# Nanobody design review: a small secreted protein from Leotiomyceta

Target, a small secreted protein from Leotiomyceta (possibly one domain of it): MQFTTSILALAGVFAMTASAAPAASLNPEIIARANSKLNQYTNADCLDNQGNNVPSYHASPPARKCYNIDSTTVSFYFGLGPLSQTWAYAEAGCGGLSVNLGGNGGCQAVEANFSDRFGTIRSVMMD

Starting nanobody, numbered sequentially along the chain: QVQLVESGGGLVQAGGSLRLSCAASGSIFSINNMGWYRQAPGKQRELVAVIDSKGSTLYADSVEGRSTISSDNAKNTVYLQLSSLKPEDTAVYYCNAQVILRDDGVDAYPYWGQGTQVTVSS

Modelled complex:
Amino acid sequence: MQFTTSILALAGVFAMTASAAPAASLNPEIIARANSKLNQYTNADCLDNQGNNVPSYHASPPARKCYNIDSTTVSFYFGLGPLSQTWAYAEAGCGGLSVNLGGNGGCQAVEANFSDRFGTIRSVMMD
Amino acid sequence: QVQLVESGGGLVQAGGSLRLSCAASGSIFSINNMGWYRQAPGKQRELVAVIDSKGSTLYADSVEGRSTISSDNAKNTVYLQLSSLKPEDTAVYYCNAQVILRDDGVDAYPYWGQGTQVTVSS
Repeated sequence: MQFTTSILALAGVFAMTASAAPAASLNPEIIARANSKLNQYTNADCLDNQGNNVPSYHASPPARKCYNIDSTTVSFYFGLGPLSQTWAYAEAGCGGLSVNLGGNGGCQAVEANFSDRFGTIRSVMMD
Repeated sequence: QVQLVESGGGLVQAGGSLRLSCAASGSIFSINNMGWYRQAPGKQRELVAVIDSKGSTLYADSVEGRSTISSDNAKNTVYLQLSSLKPEDTAVYYCNAQVILRDDGVDAYPYWGQGTQVTVSS
């Protein structure tokens, strides 16, 4: 039963995708260490008002720095890079109620409607 | 250094109740909010409840109606009362606090406890 793993099917899945890549782009550990990303967008789904993926604001946040969400922002994209998680806050300056957005990154609507007292994300911080 | 210590976990029969406590200690100027997250095996950590310094609360849908979060701000302590416990509530429960470390700082720093196991038997 074992040797069915020997041929291209399994080796191709594991060896070619996981191994021996140039240091900068194909190694998952190096990709996980890319810069953090916070991009704000004036429309939903991380798009601008023309439907393009062009942010109105972007940064590579360091750990534990608070970023206010601009009043014109409808959605934002967050990518962790070397960081482990993102926090959303009900008030500017990372105040008030908080929700952990986790460590996977992605596009987040500013109108998150977590509760009556936390409907709109006013600030974020990654750490 | 800030430290969070959870207590109150353990084995409980379905339909039962328990109360979790988490105390924050160390070099703390103030705490913006405290809360509880949980992680079951093979799942991502999920929110359970959070309370801010003004007493506003947020509950996950899965526990709303059968959980109560409260705080004693003088002791930097948060409590979670869970009732009507179900086997699906079995998880490690983690305390979190968003702490301001200095009187001139505005940024909150998140700290996590080590977790306390809650096991709900059927």

All structures and changes in binding described here are computed predictions, with no measurement to confirm them.

## 1. N33Y

Binder N33, in CDR1, hydrogen-bonds to the target's S98 and G96 backbone. With tyrosine there, the candidate comes out far behind the starting design in the prediction. The model finds no reliable way to dock it, probably because the ring is too large for a site that suits a short amide.

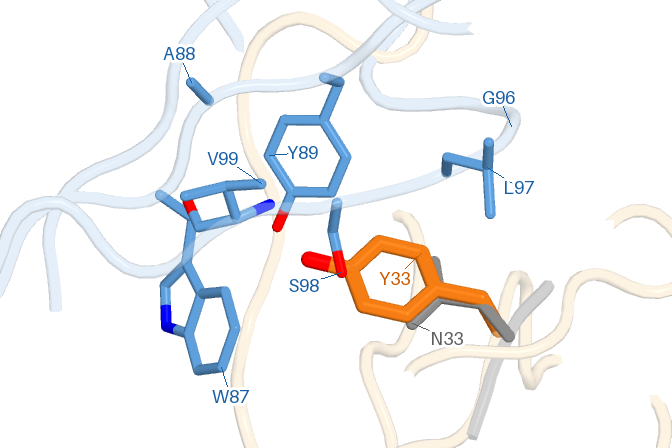
N33Y overlaid on the starting pose near target G96, L97 and S98, with the old side chain gray, the new one orange and target residues blue. In every panel, a dashed line is a polar contact in that particular model; a bond that most other predictions lack is treated as absent in the text.

## 2. D107S

D107, in the binder's CDR3, only grazes target R64 and C66. Serine leaves predicted binding about level, so the starting design remains the current lead. S107 makes no lasting contact, which suggests the aspartate contributes little despite the nearby arginine.

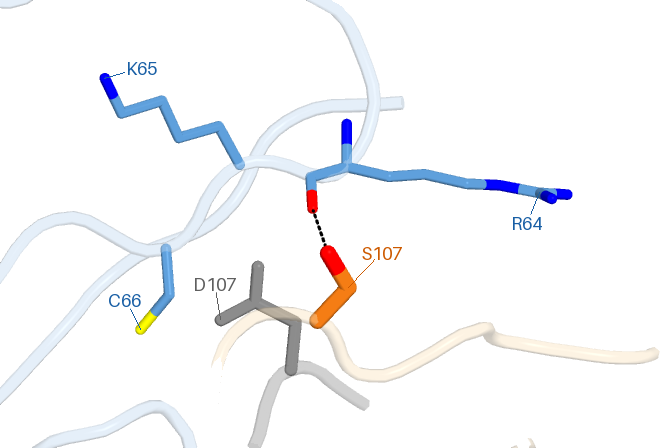
D107S beside target R64, K65 and C66.

## 3. P110H

The binder's CDR3 residue P110 rests against target W87 and M125. The histidine candidate is much more likely to bind, by the model, and becomes the current lead.

H110 lies against target W87 and Y89 and hydrogen-bonds to Y89. Binder Q98 gives up its own bond to Y89 for one to the target's C94 backbone. Histidine probably suits this aromatic patch because it offers both a flat ring and polar nitrogens.

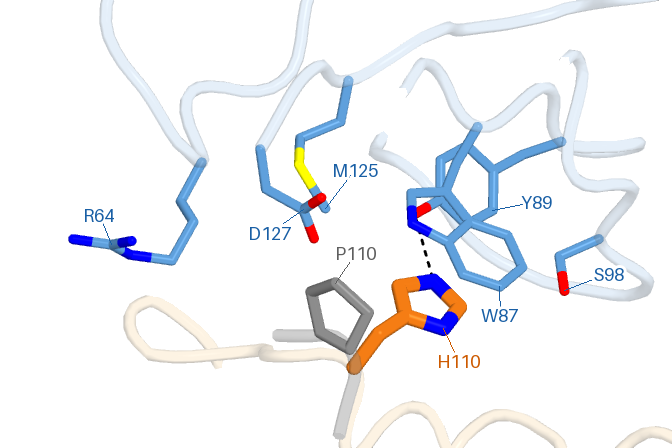
P110H among target W87, Y89 and M125.

## 4. Q98N

Binder Q98, also in CDR3, now touches target Y89 and bonds to the C94 backbone. Shortening it to asparagine puts the candidate behind in the prediction. N98 merely brushes target Y89, C94 and S98, so the same amide on a shorter arm seems unable to reach its partner.

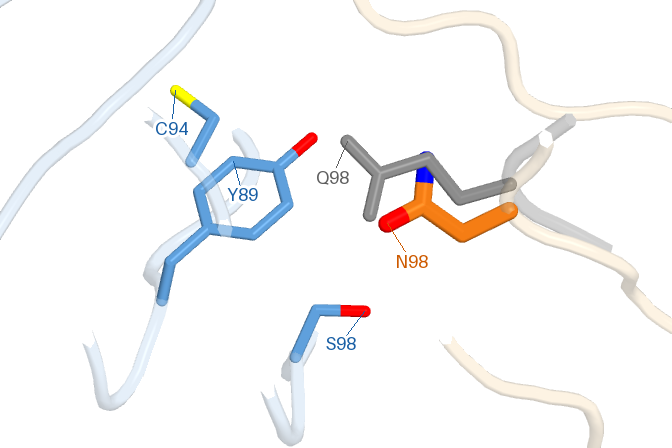
Q98N near target Y89, C94 and S98.

## 5. N33L + H110M

Binder N33 bonds to target G96 and S98, while H110 meets W87 and bonds to Y89. By the model, this candidate is far less likely to bind than the current lead. No dependable pose emerges. Both replacements remove hydrogen-bonding groups, a plausible cause, though their effects cannot be separated.

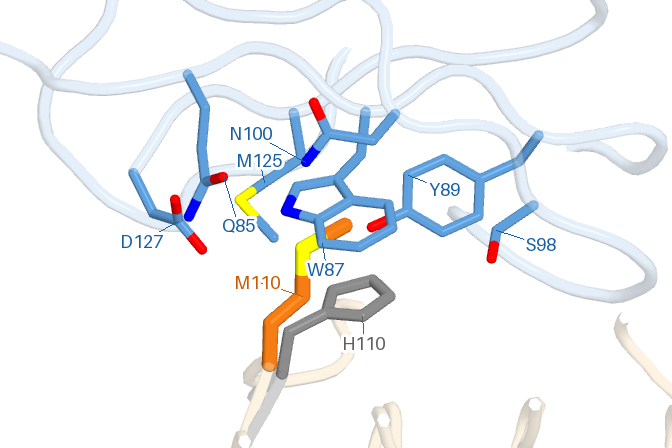
H110M overlaid on the earlier pose near target W87, Y89 and M125.

## 6. N32H

In the current lead, the binder's CDR1 residue N32 sits at the edge of target C94, G95 and G96. Histidine comes out behind in the prediction. It skims the same residues, so the contacts do not explain the loss.

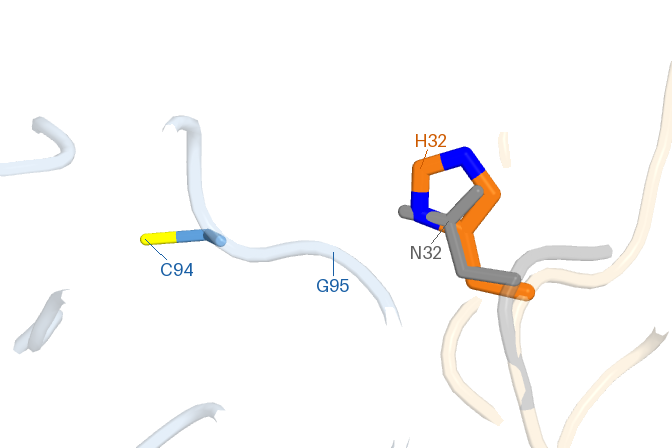
N32H beside target C94 and G95.

## 7. S56R + D107Y

Binder S56, in CDR2, lies against target L97 and R117, while D107 has no stable partner. The pair comes out ahead in the prediction, and the new current lead carries both along with H110.

R56 forms a salt bridge with target E91 while still touching L97, and Y107 settles against target R64 and K65. Binder N32 gains contact with G95 and a bond to the G96 backbone, and binder I100 reaches C94. Meanwhile, binder Y37 loses target N100, and binder N96 loses W87. Charge pairing and a ring laid along long basic side chains could each help, but neither replacement is tested alone.

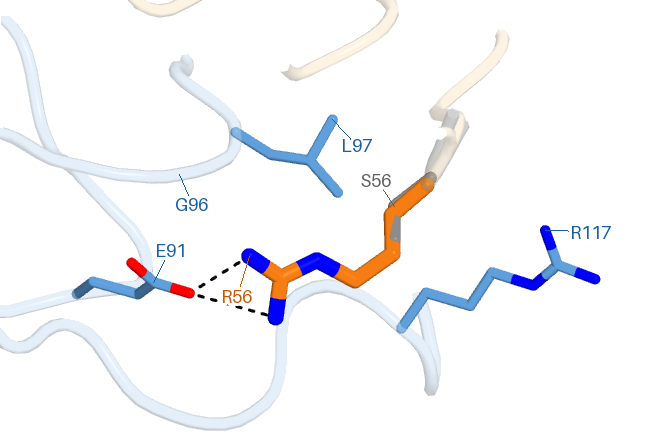
S56R with target E91, G96, L97 and R117.

## 8. Y109E

The binder's CDR3 residue Y109 leans on target R64. Glutamate makes the candidate less likely to bind, by the model.

E109 keeps that contact and adds a salt bridge, but the pose shifts. Binder Y37 and N96 regain their earlier contacts, while N32 loses its hold on target C94, G95 and G96. The new charge pair apparently does not repay the loss of the ring and those loop contacts.

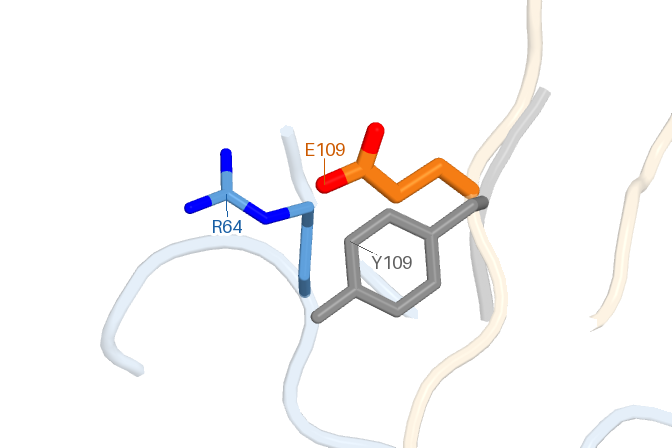
Y109E next to target R64.

## 9. N32L + D52I

Binder N32 bonds to the backbone of target C94 and G96 and touches G95, while D52, in CDR2, lies against G96 and L97. The prediction places this candidate far behind the current lead. It has no trustworthy docked structure. Branched hydrocarbons may be poor partners for the exposed backbone of this glycine-rich loop, though either replacement could be responsible.

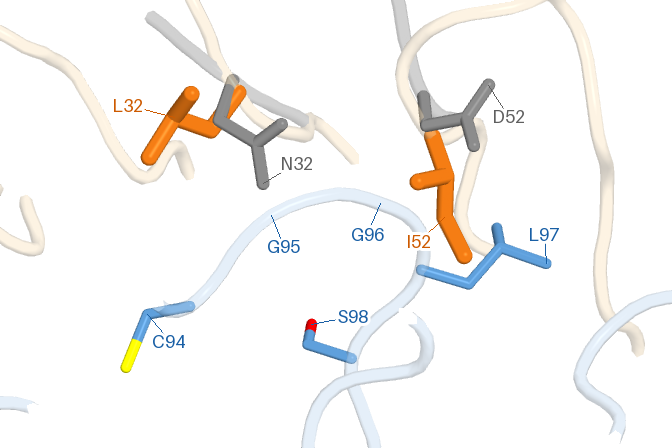
N32L + D52I overlaid on the earlier pose along target C94 to S98.

## 10. V106I + Y109E

Binder V106, in CDR3, shares a backbone hydrogen bond with target C66 and touches C66 and G93, while Y109 rests on R64. Together the replacements come out behind in the prediction.

I106 holds no consistent contact. E109 again pairs with R64, and binder N32 again loses the target loop as Y37 and N96 regain contacts. Since Y109E alone also falls behind, the isoleucine's share is unclear.

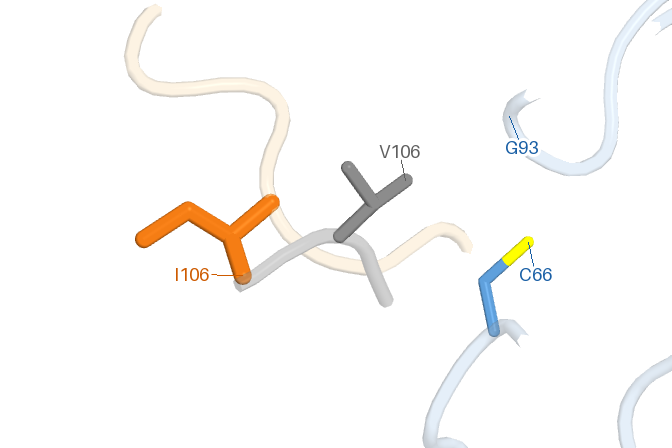
V106I near target C66 and G93.

## 11. Q98N + V106I

Binder Q98 engages target Y89 and the C94 backbone, and V106 engages C66 and G93. By the model, the candidate is less likely to bind than the current lead.

N98 loses the hydrogen bond, and I106 keeps its backbone bond to C66 but not the close packing. Binder H110 gains packing against target Y89, while binder I100 leaves C94. Q98N is already unfavorable alone, so short reach may again be the cause.

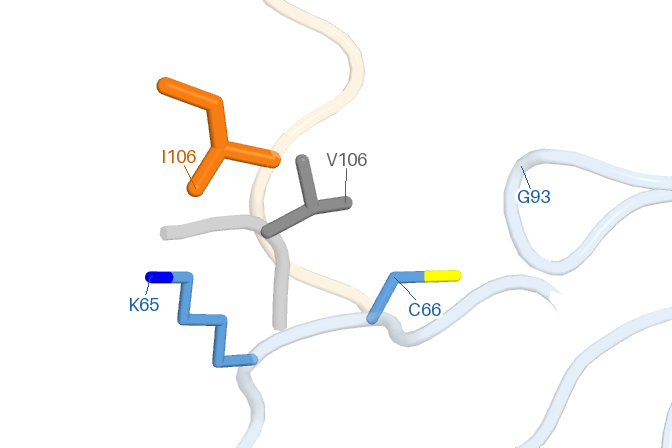
V106I near target K65, C66 and G93.

## 12. L58F + H110R

Binder L58, in CDR2, touches target L97, while H110 lies on W87 and bonds to Y89. This candidate falls far behind in the prediction. The model cannot place it with confidence. Larger side chains may crowd either site, but the pairing hides which one matters.

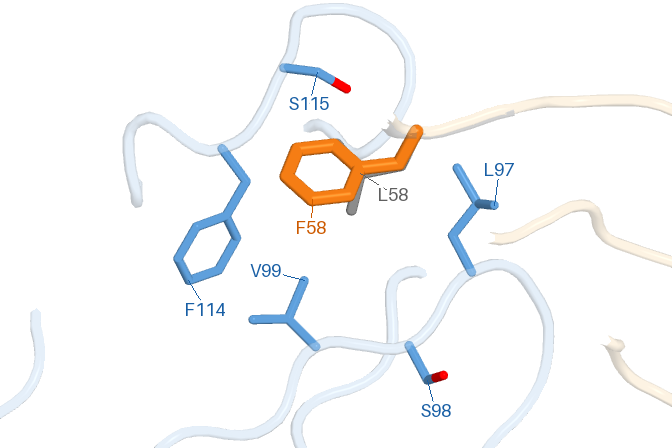
L58F overlaid on the earlier pose near target L97, F114 and S115.

## 13. L58R

This replacement changes only binder L58, the neighbor of target L97. Arginine comes out about even in the prediction, and the current lead stays. R58 leaves L97 to lie against target F114 and bond to its backbone, apparently an even trade.

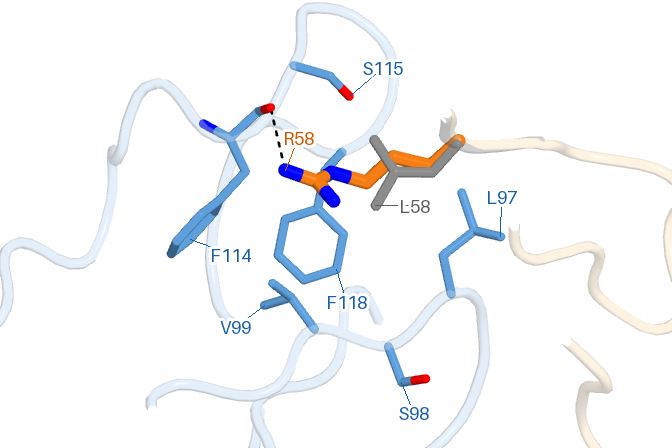
L58R among target L97, F114, S115 and F118.

## 14. L58K

Lysine now replaces the same binder leucine beside target L97. The candidate is much less likely to bind, by the model. Yet K58 bonds to the target's F114 backbone and touches F114, S115 and F118. These contacts resemble arginine's and do not account for the difference, and positive charge alone cannot explain it either.

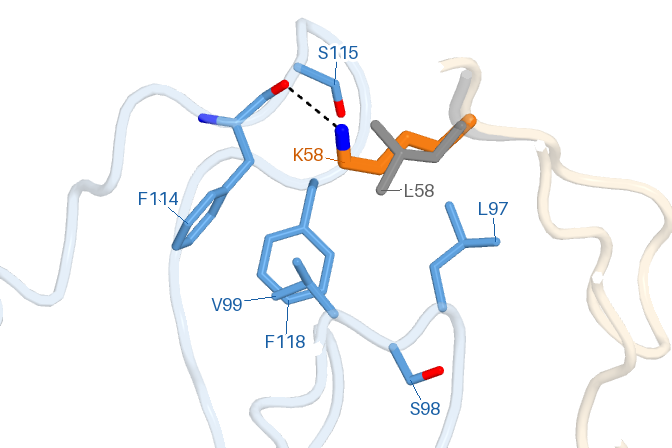
L58K among target L97, F114, S115 and F118.

## 15. V50S + T57V

In the binder's CDR2, V50 sits against target L97, while T57 only grazes L97 and R117. The candidate comes out far behind in the prediction. No credible pose is found. Losing nonpolar cover for L97 is a plausible reason, though T57V may contribute.

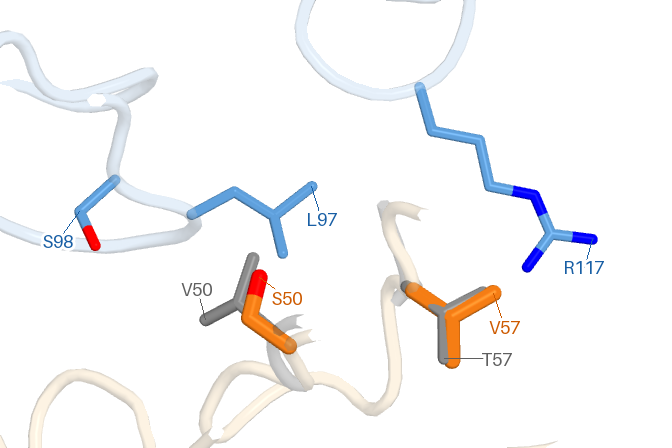
V50S + T57V overlaid on the earlier pose near target L97, S98 and R117.

## The final design and what the predictions favor

The best design is candidate 7, which carries P110H + S56R + D107Y. It comes out far ahead of the start in predicted binding, with a confidently modelled interface.

Final sequence: QVQLVESGGGLVQAGGSLRLSCAASGSIFSINNMGWYRQAPGKQRELVAVIDSKGRTLYADSVEGRSTISSDNAKNTVYLQLSSLKPEDTAVYYCNAQVILRDDGVYAYHYWGQGTQVTVSS

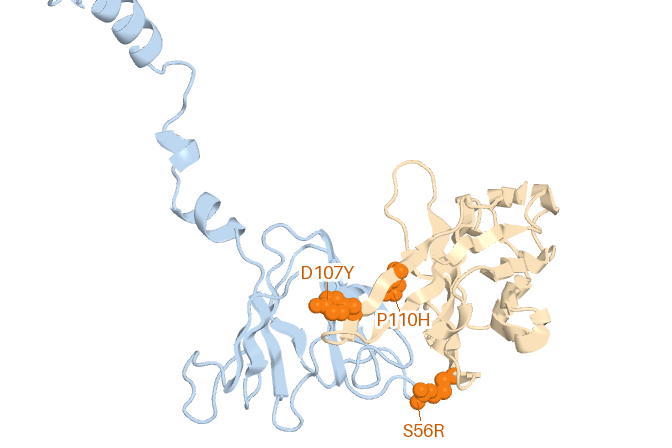
The final complex, with the target pale blue, the binder pale orange and side chains changed from the start as orange spheres.

Along the target's C94 to S98 stretch, the predictions favor amides that supply hydrogen bonds: binder N32, N33 and Q98, the last at glutamine's full length. Target L97 is covered by binder V50, D52, R56 and L58, and the neighboring E91 pairs with the positive K54 and R56.

At target W87 and Y89, the clearest gain comes from a ring that also hydrogen-bonds, binder H110, with framework Y37 and W112 also resting on W87. Near target R64 to C66, the favored design presents the rings of Y107 and Y109 and backbone bonds from V106 and A108. The benefit of R56 and Y107 is seen only as a pair.

The predictions argue against larger rings at binder 32 or 33, a shorter amide at 98, lysine at 58 and glutamate at 109. Hydrophobic replacements on the polar loop contacts, serine at 50, isoleucine at 106 and giving up H110 are also suspect, though seen only in combinations. A new salt bridge or hydrogen bond is not enough by itself, so the model's preferences are best judged by what the whole interface keeps.